# Substitutions in a minibinder against an Ilumatobacter UVR domain-containing protein

The target is a UVR domain-containing protein from Ilumatobacter.

Target sequence: MATVSSPNARQVSCDICSARRVRLTASRSAAADRLNELADVAELMDDFNSAVRLRRQASELRIAAMRLLDE

Starting binder: KLSLKQYKEIALKLIKGLFENEKDPEEILKEILEELDIDPSEDDIEELEELIKNLLILKKKADKLAAKAEKNGKPELAKIIKESNLEEYKKKLN

Computed backbone of the complex, before any changes:
């Protein structure tokens, strides 16, 4: 073999990283959905401060999940 | 090197253990891995620890909201918050 190639390991291992990314994305998306459900309950209790904070946290998790898919 | 099926089974048992017990999360994880005869890699353990952190955060938020519901004289809503948190999260992981 005349050529020694040591390609970028992070690019070659995409299948293993993809499976982990799918699990992490699913976990983060499920957590975001649950936080929005808790926010809905907080609104029913007139606890609007908790509702706003919960929805913000859900949005942050969903953005993080989308970033995993783009990376 | 956990498969998706193994990951889901561990997650379901963690949800049950963490929401039903006051045991140390690390102890619960060790019991689950022993029960399922799984020898995870260090990377698998890191992933499971992230899952545990997320579940504990959700439990804490649900417990706080349920306590507010109890304080507001709505204990039926408090039960729904705790049960829905457990059952709904299990459903989405399946």
């Amino acid at each position: 073999m005349a050529t020694v190639s040591s390609p970028n390991a992070r690019q070659v291992s995409c299948d293993i990283c993809s499976a982990r990314r799918v699990r992490l994305t699913a976990s983060r998306s499920a957590a975001a959905d649950r936080l929005n459900e808790l926010a809905d309950v907080a609104e029913l209790m007139d606890d609007f401060n908790s509702a706003v904070r919960l929805r913000r946290q859900a949005s942050e998790l969903r953005i993080a999940a989308m970033r995993l898919l783009d990376e | 090197k956990l498969s998706l099926k193994q990951y889901k089974e561990i997650a379901l048992k963690l949800i049950k253990g963490l929401f039903e017990n006051e045991k140390d999360p690390e102890e619960i994880l060790k019991e689950i891995l022993e029960e399922l005869d799984i020898d995870p890699s260090e990377d698998d353990i890191e992933e499971l620890e992230e899952l545990i952190k997320n579940l504990l955060i959700l439990k804490k938020k649900a417990d706080k909201l349920a306590a507010k519901a109890e304080k507001n004289g709505k204990p039926e809503l408090a039960k729904i918050i705790k049960e829905s948190n457990l059952e709904e999260y299990k459903k989405k992981l399946n």

Every structure and binding outcome here is computed, and nothing is measured.

## Mutant 1

Predicted binding verdict for asparagine 85 to isoleucine, in binder helix 4: steady. Neither this mutant nor the starting design is placed reliably on the target, so contacts cannot be compared. The start remains the baseline.

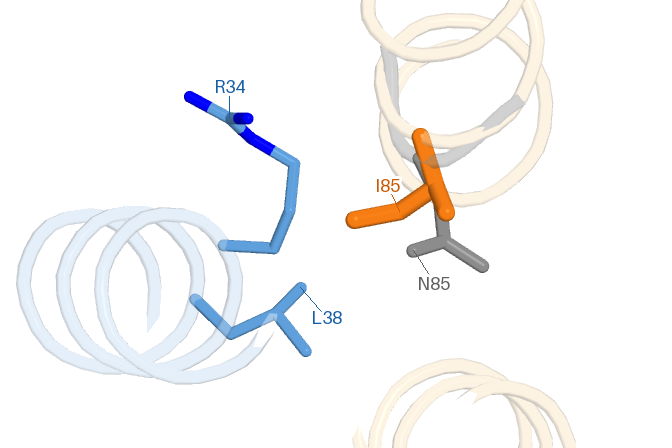
Asparagine 85 to isoleucine, with the old side chain gray, the new one orange, and target Arg34 and Leu38 blue. Each close-up shows one of several predicted models, with close polar atoms joined by dashes; the text follows the consensus of the predictions, so the two can differ.

## Mutant 2

The leucine 65 to valine mutant, set against the baseline, is a weaker predicted binder. This helix 3 side chain becomes shorter and branches nearer the backbone, but without a trustworthy pose the cause stays open.

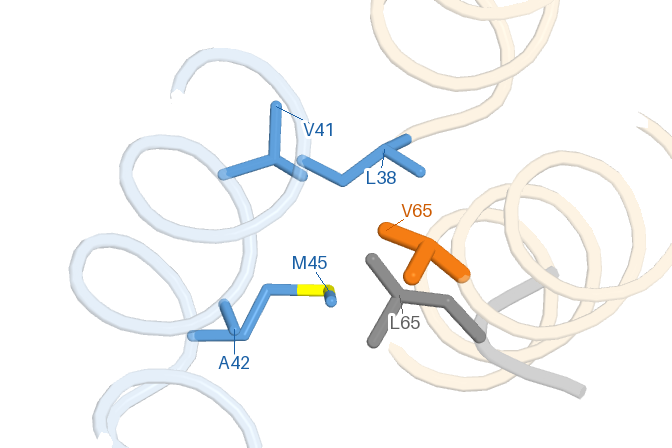
Leucine 65 to valine, with target Leu38, Val41, Ala42 and Met45.

## Mutant 3

For leucine 65 to phenylalanine, the computed verdict is detrimental. The pose is again uncertain. Larger and smaller hydrophobic residues both fall behind leucine, suggesting that shape matters here.

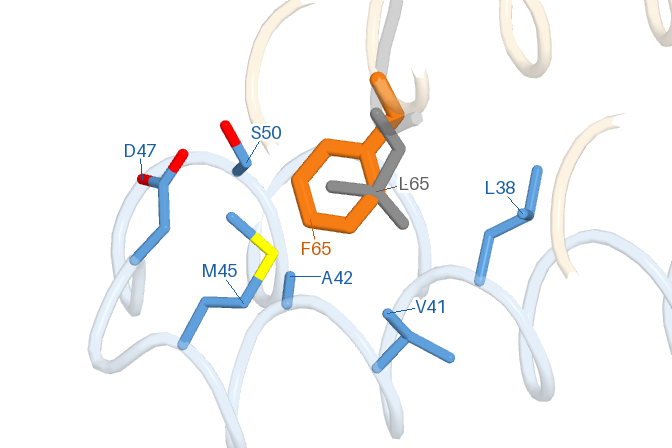
Leucine 65 to phenylalanine, with target residues including Leu38, Met45 and Asp47.

## Mutant 4

If the binder takes on glutamate 47 to asparagine, its engagement with the target will likely be impaired. Helix 3 loses a negative charge, which may matter against an arginine-rich target, though no dependable pose supports that reading.

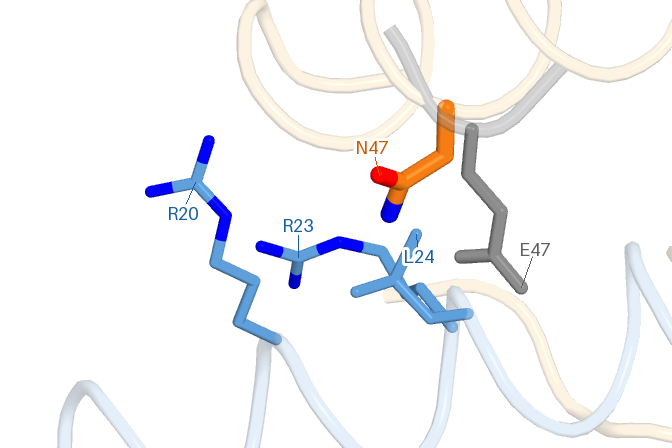
Glutamate 47 to asparagine, with the old binder overlaid on the new pose and target Arg20, Arg23 and Leu24.

## Mutant 5

Leucine 77 to arginine likely makes binding looser than the baseline's. A hydrophobic side chain in helix 4 becomes long and charged, but the docking is too uncertain to explain the loss.

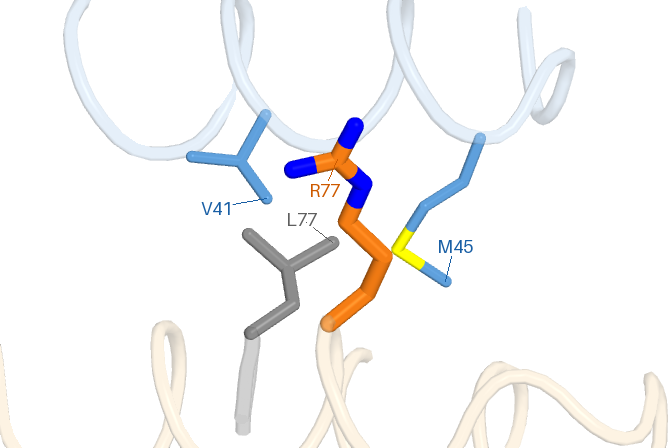
Leucine 77 to arginine, with target Val41 and Met45.

## Mutant 6

Isoleucine 81 to glutamate on the binder: predicted binding down against the baseline. Charge replaces nonpolar surface in helix 4, with no reliable contacts to interpret.

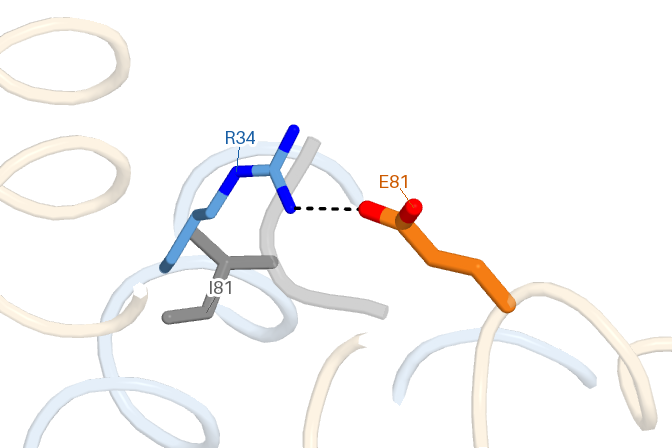
Isoleucine 81 to glutamate, with the old binder overlaid on the new pose and target Arg34.

## Mutant 7

Modelled binding verdict for leucine 65 to alanine: worsened. Only a methyl group remains. The placement is unresolved, but the result fits a preference for leucine's size and shape.

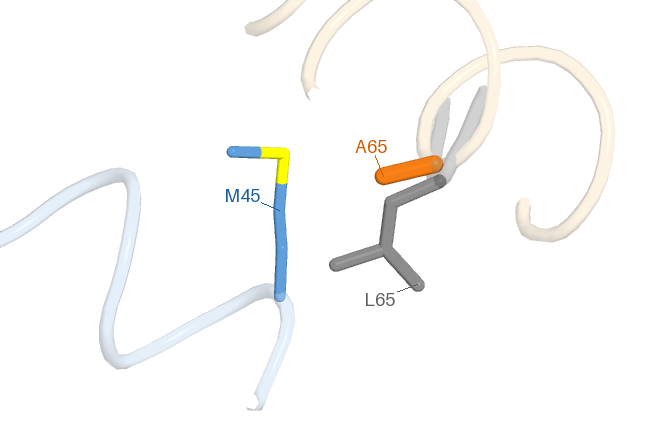
Leucine 65 to alanine, with the old binder overlaid on the new pose and target Met45.

## Mutant 8

The isoleucine 81 to phenylalanine mutant is expected to bind more weakly than the baseline. Keeping this position hydrophobic is apparently not enough, although neither model is firm enough to show why.

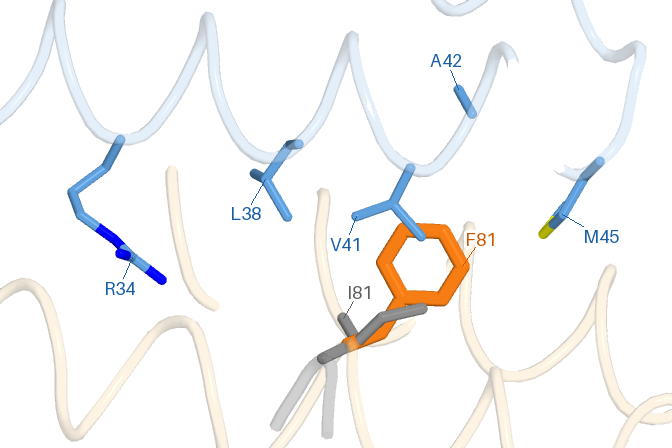
Isoleucine 81 to phenylalanine, with target residues including Arg34, Leu38 and Val41.

## Mutant 9

For leucine 51 to tyrosine, the computed verdict is inconsequential. An aromatic ring at this helix 3 position leaves the binder without a settled pose, and the start is still the baseline.

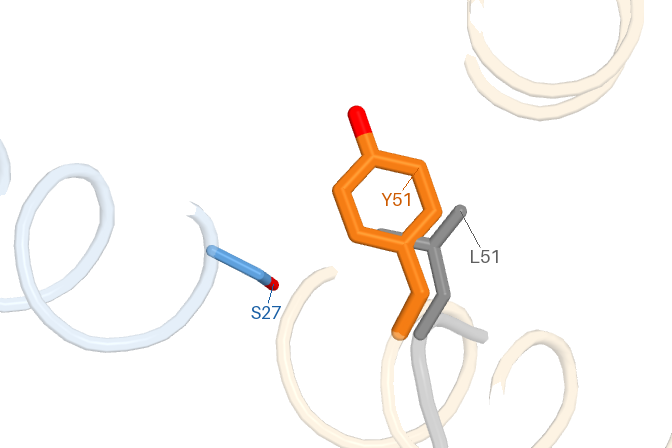
Leucine 51 to tyrosine, with target Ser27.

## Mutant 10

If the binder takes on leucine 58 to valine, its engagement will likely be greatly enhanced. The complex is now modelled with confidence, and Val58 in helix 3 rests against target Ala31 and Arg34. A shorter hydrophobic side chain plausibly lets the helices approach closely, though leucine has no reliable contacts for comparison. Val58 joins the baseline.

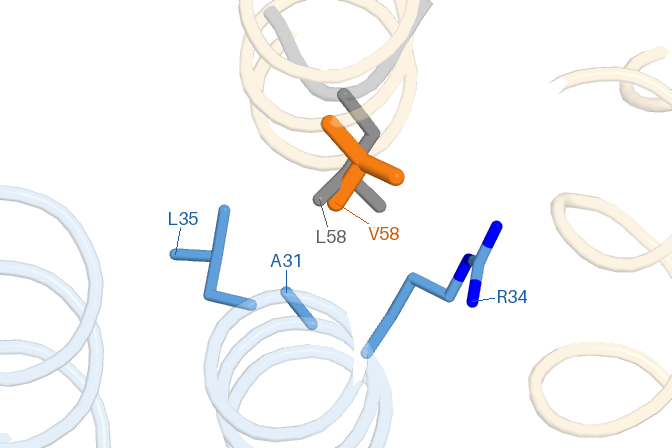
Leucine 58 to valine, with target Ala31, Arg34 and Leu35.

## Mutant 11

Tyrosine 89 to isoleucine likely makes a looser binder than the baseline. From helix 4, Tyr89 hydrogen-bonds to the backbone of target Ser27 and covers Ala30 and Ala31, whereas isoleucine meets only Arg34. Losing the ring and hydroxyl seems to outweigh new contacts from binder Lys61 to target Gln57 and binder Leu77 to target Val41.

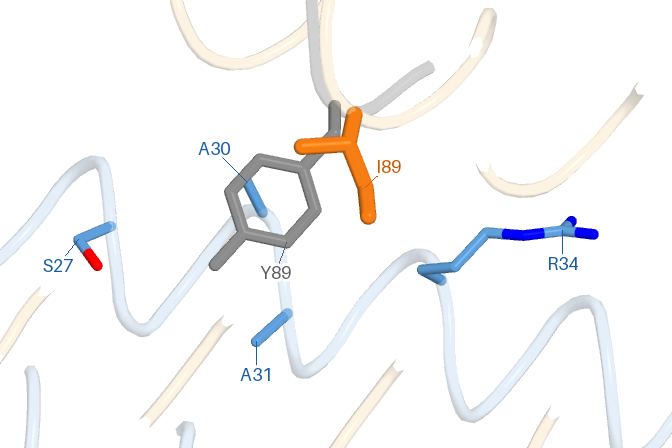
Tyrosine 89 to isoleucine, with target Ser27, Ala30, Ala31 and Arg34.

## Mutant 12

Serine 84 to tryptophan in helix 4: predicted binding flat against the baseline. A hydrogen bond to target Arg34 gives way to packing against it. Binder Leu77 gains target Val41, while binder Asn85 loses its bond to Arg34 and binder Tyr89 leaves target Ala31. These exchanges may cancel, and serine stays.

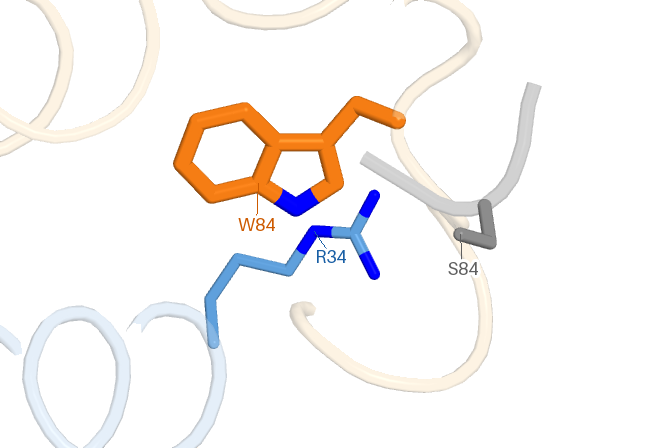
Serine 84 to tryptophan, with target Arg34.

## Mutant 13

Predicted binding verdict for alanine 62 to methionine: steady. Ala62 in helix 3 sits against target Leu38, which methionine only grazes, so the extra length appears to add little. A salt bridge forms between binder Asp44 and target Arg20 without evident benefit. Alanine stays.

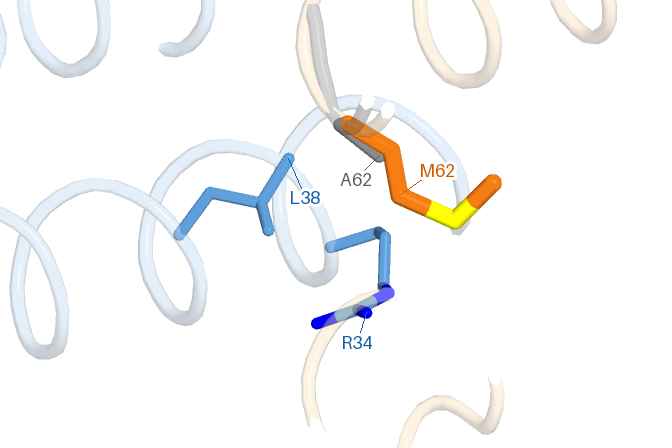
Alanine 62 to methionine, with target Arg34 and Leu38.

## Mutant 14

The glutamate 88 to histidine mutant, set against the baseline, is a much stronger predicted binder. Glu88 in helix 4 lies near the likewise negative target Glu37. Histidine instead hydrogen-bonds to the backbone of target Ala30 and nestles against Asp33 and Arg34, so relieved repulsion and a good fit probably both contribute.

Elsewhere, binder Asp44 and Leu77 engage target Arg20 and Val41 respectively, while binder Ser84 loses its bond to target Arg34 and binder Tyr89 leaves target Ala31. His88 joins the baseline.

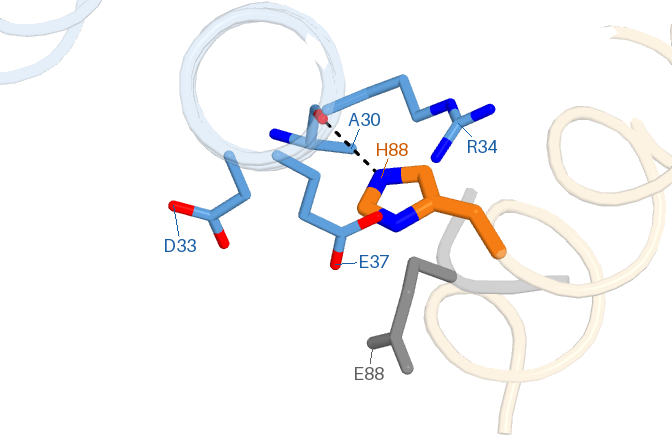
Glutamate 88 to histidine, with target Ala30, Asp33, Arg34 and Glu37.

## Mutant 15

For lysine 61 to glutamate, the computed verdict is inconsequential. Both helix 3 side chains lie against target Leu35 and Leu54, and glutamate adds contact with Gln57 and a salt bridge to Arg53. The pairing with target Arg20 shifts from binder Asp44 to Glu46, repulsion with target Arg53 shifts from binder Lys68 to Lys64, and binder Asn54 reaches target Ala31. Packing may matter more than charge at position 61. Lysine stays.

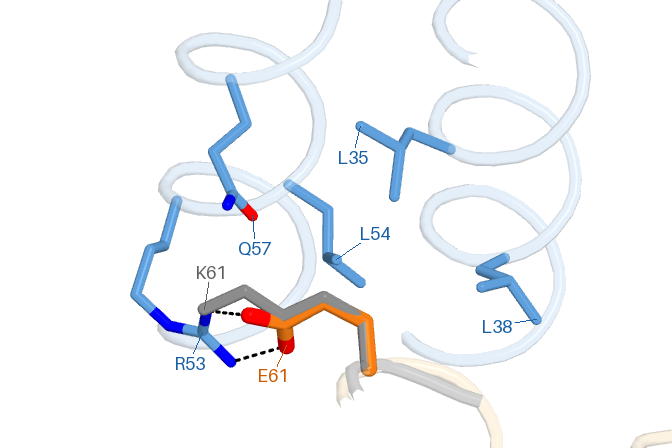
Lysine 61 to glutamate, with target residues including Leu35, Arg53, Leu54 and Gln57.

## Mutant 16

If the binder takes on glutamate 50 to tryptophan, its engagement will likely be severely impaired. Glu50 in helix 3 touches target Leu24 and forms a salt bridge with Arg28, while tryptophan merely leans on Arg28. The lost charge pair is a probable cause, and new contact between binder Val58 and target Leu35 does not compensate.

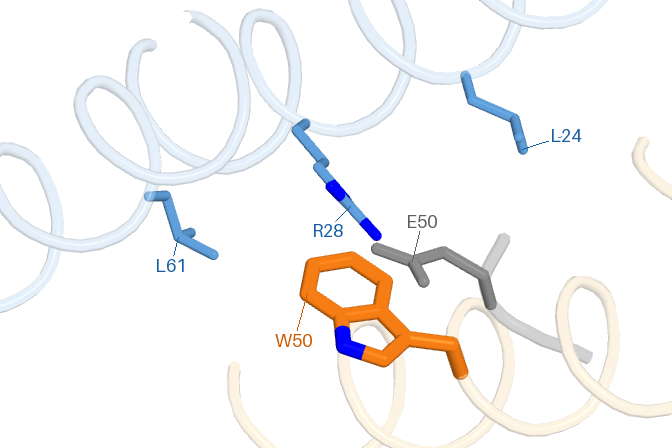
Glutamate 50 to tryptophan, with target Leu24, Arg28 and Leu61.

## Mutant 17

Histidine 88 to tryptophan likely makes binding looser than the baseline's. The larger ring spans target Ala30, Asp33, Arg34 and Glu37, hydrogen-bonding to Glu37 instead of the Ala30 backbone. Binder Ser84 regains its bond to target Arg34, but binder Tyr89 and Lys92 lose their packing against target Ala30 and Asp33 respectively. The bulk may displace useful neighbours.

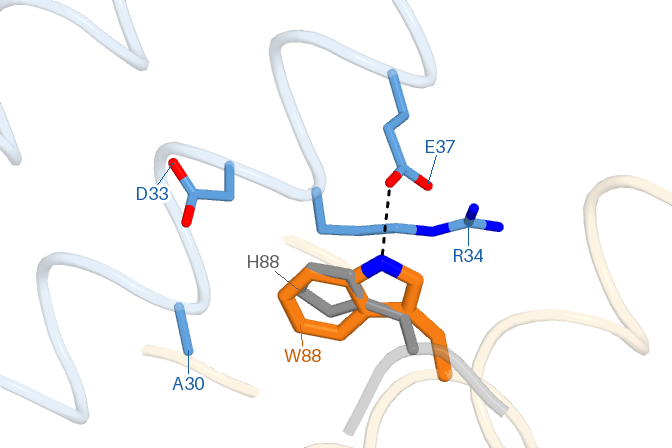
Histidine 88 to tryptophan, with target Ala30, Asp33, Arg34 and Glu37.

## Mutant 18

Lysine 1 to serine on the binder: predicted binding up against the baseline. Either residue touches target Ile16 from the N-terminal loop, but lysine also puts a positive side chain near target Arg20. Removing that repulsion probably explains the gain. Ser1 joins the baseline.

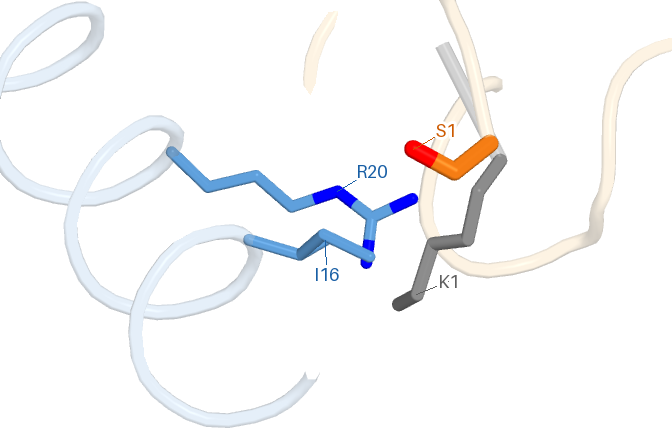
Lysine 1 to serine, with target Ile16 and Arg20.

## Mutant 19

Modelled binding verdict for leucine 65 to asparagine: greatly worsened. Leucine covers target Leu38, Val41, Ala42 and Met45, whereas asparagine offers only a hydrogen bond to the Leu38 backbone. Binder Ser1, Asp44 and Ala69 also lose target Ile16, Arg20 and Met45 respectively. Taken with valine, phenylalanine and alanine, this suggests a patch that needs both leucine's hydrophobicity and its shape.

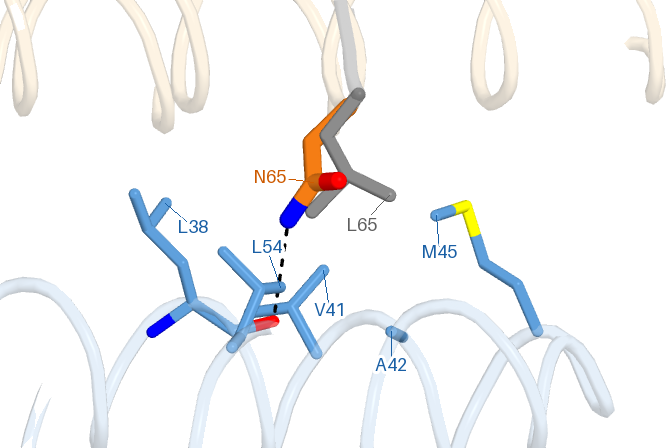
Leucine 65 to asparagine, with target residues including Leu38, Val41, Ala42 and Met45.

## The best design and what the target favors

The top-ranked design carries leucine 58 to valine, glutamate 88 to histidine and lysine 1 to serine. It is predicted to bind far better than the start, with a confidently modelled interface.

Final binder: SLSLKQYKEIALKLIKGLFENEKDPEEILKEILEELDIDPSEDDIEELEELIKNLLIVKKKADKLAAKAEKNGKPELAKIIKESNLEHYKKKLN

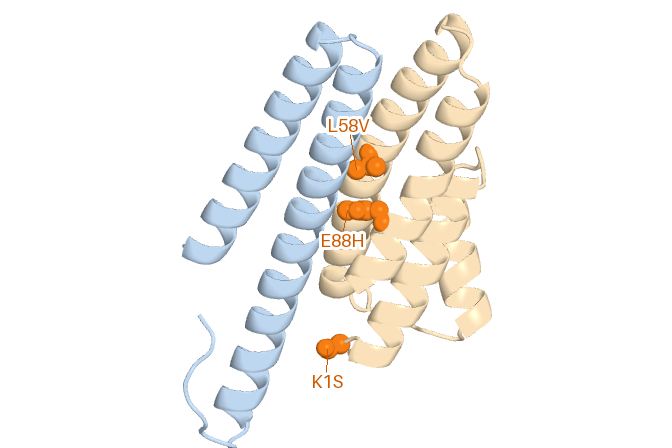
The final complex, with the target pale blue, the binder pale orange, and side chains that differ from the start as orange spheres.

The predictions favor closely fitted hydrophobic residues on binder helix 3: a compact valine at 58 against target Ala31 and Arg34, and leucine at 65 on the patch from target Leu38 to Met45. Alanine suffices at 62, and 61 accepts lysine or glutamate.

On helix 4, they favor Leu77 and Ile81 beside target Val41, with rings capable of hydrogen bonding, His88 and Tyr89, near target Ala30. Toward target Arg20, Arg23 and Arg28, they favor acidic partners, supplied by binder Asp44, Glu47 and Glu50, and a neutral side chain at position 1.

They disfavor like charges beside target Arg20 or Glu37, loss of the salt bridge to target Arg28, polar or reshaped side chains at binder position 65, and extra bulk at 58 or 88.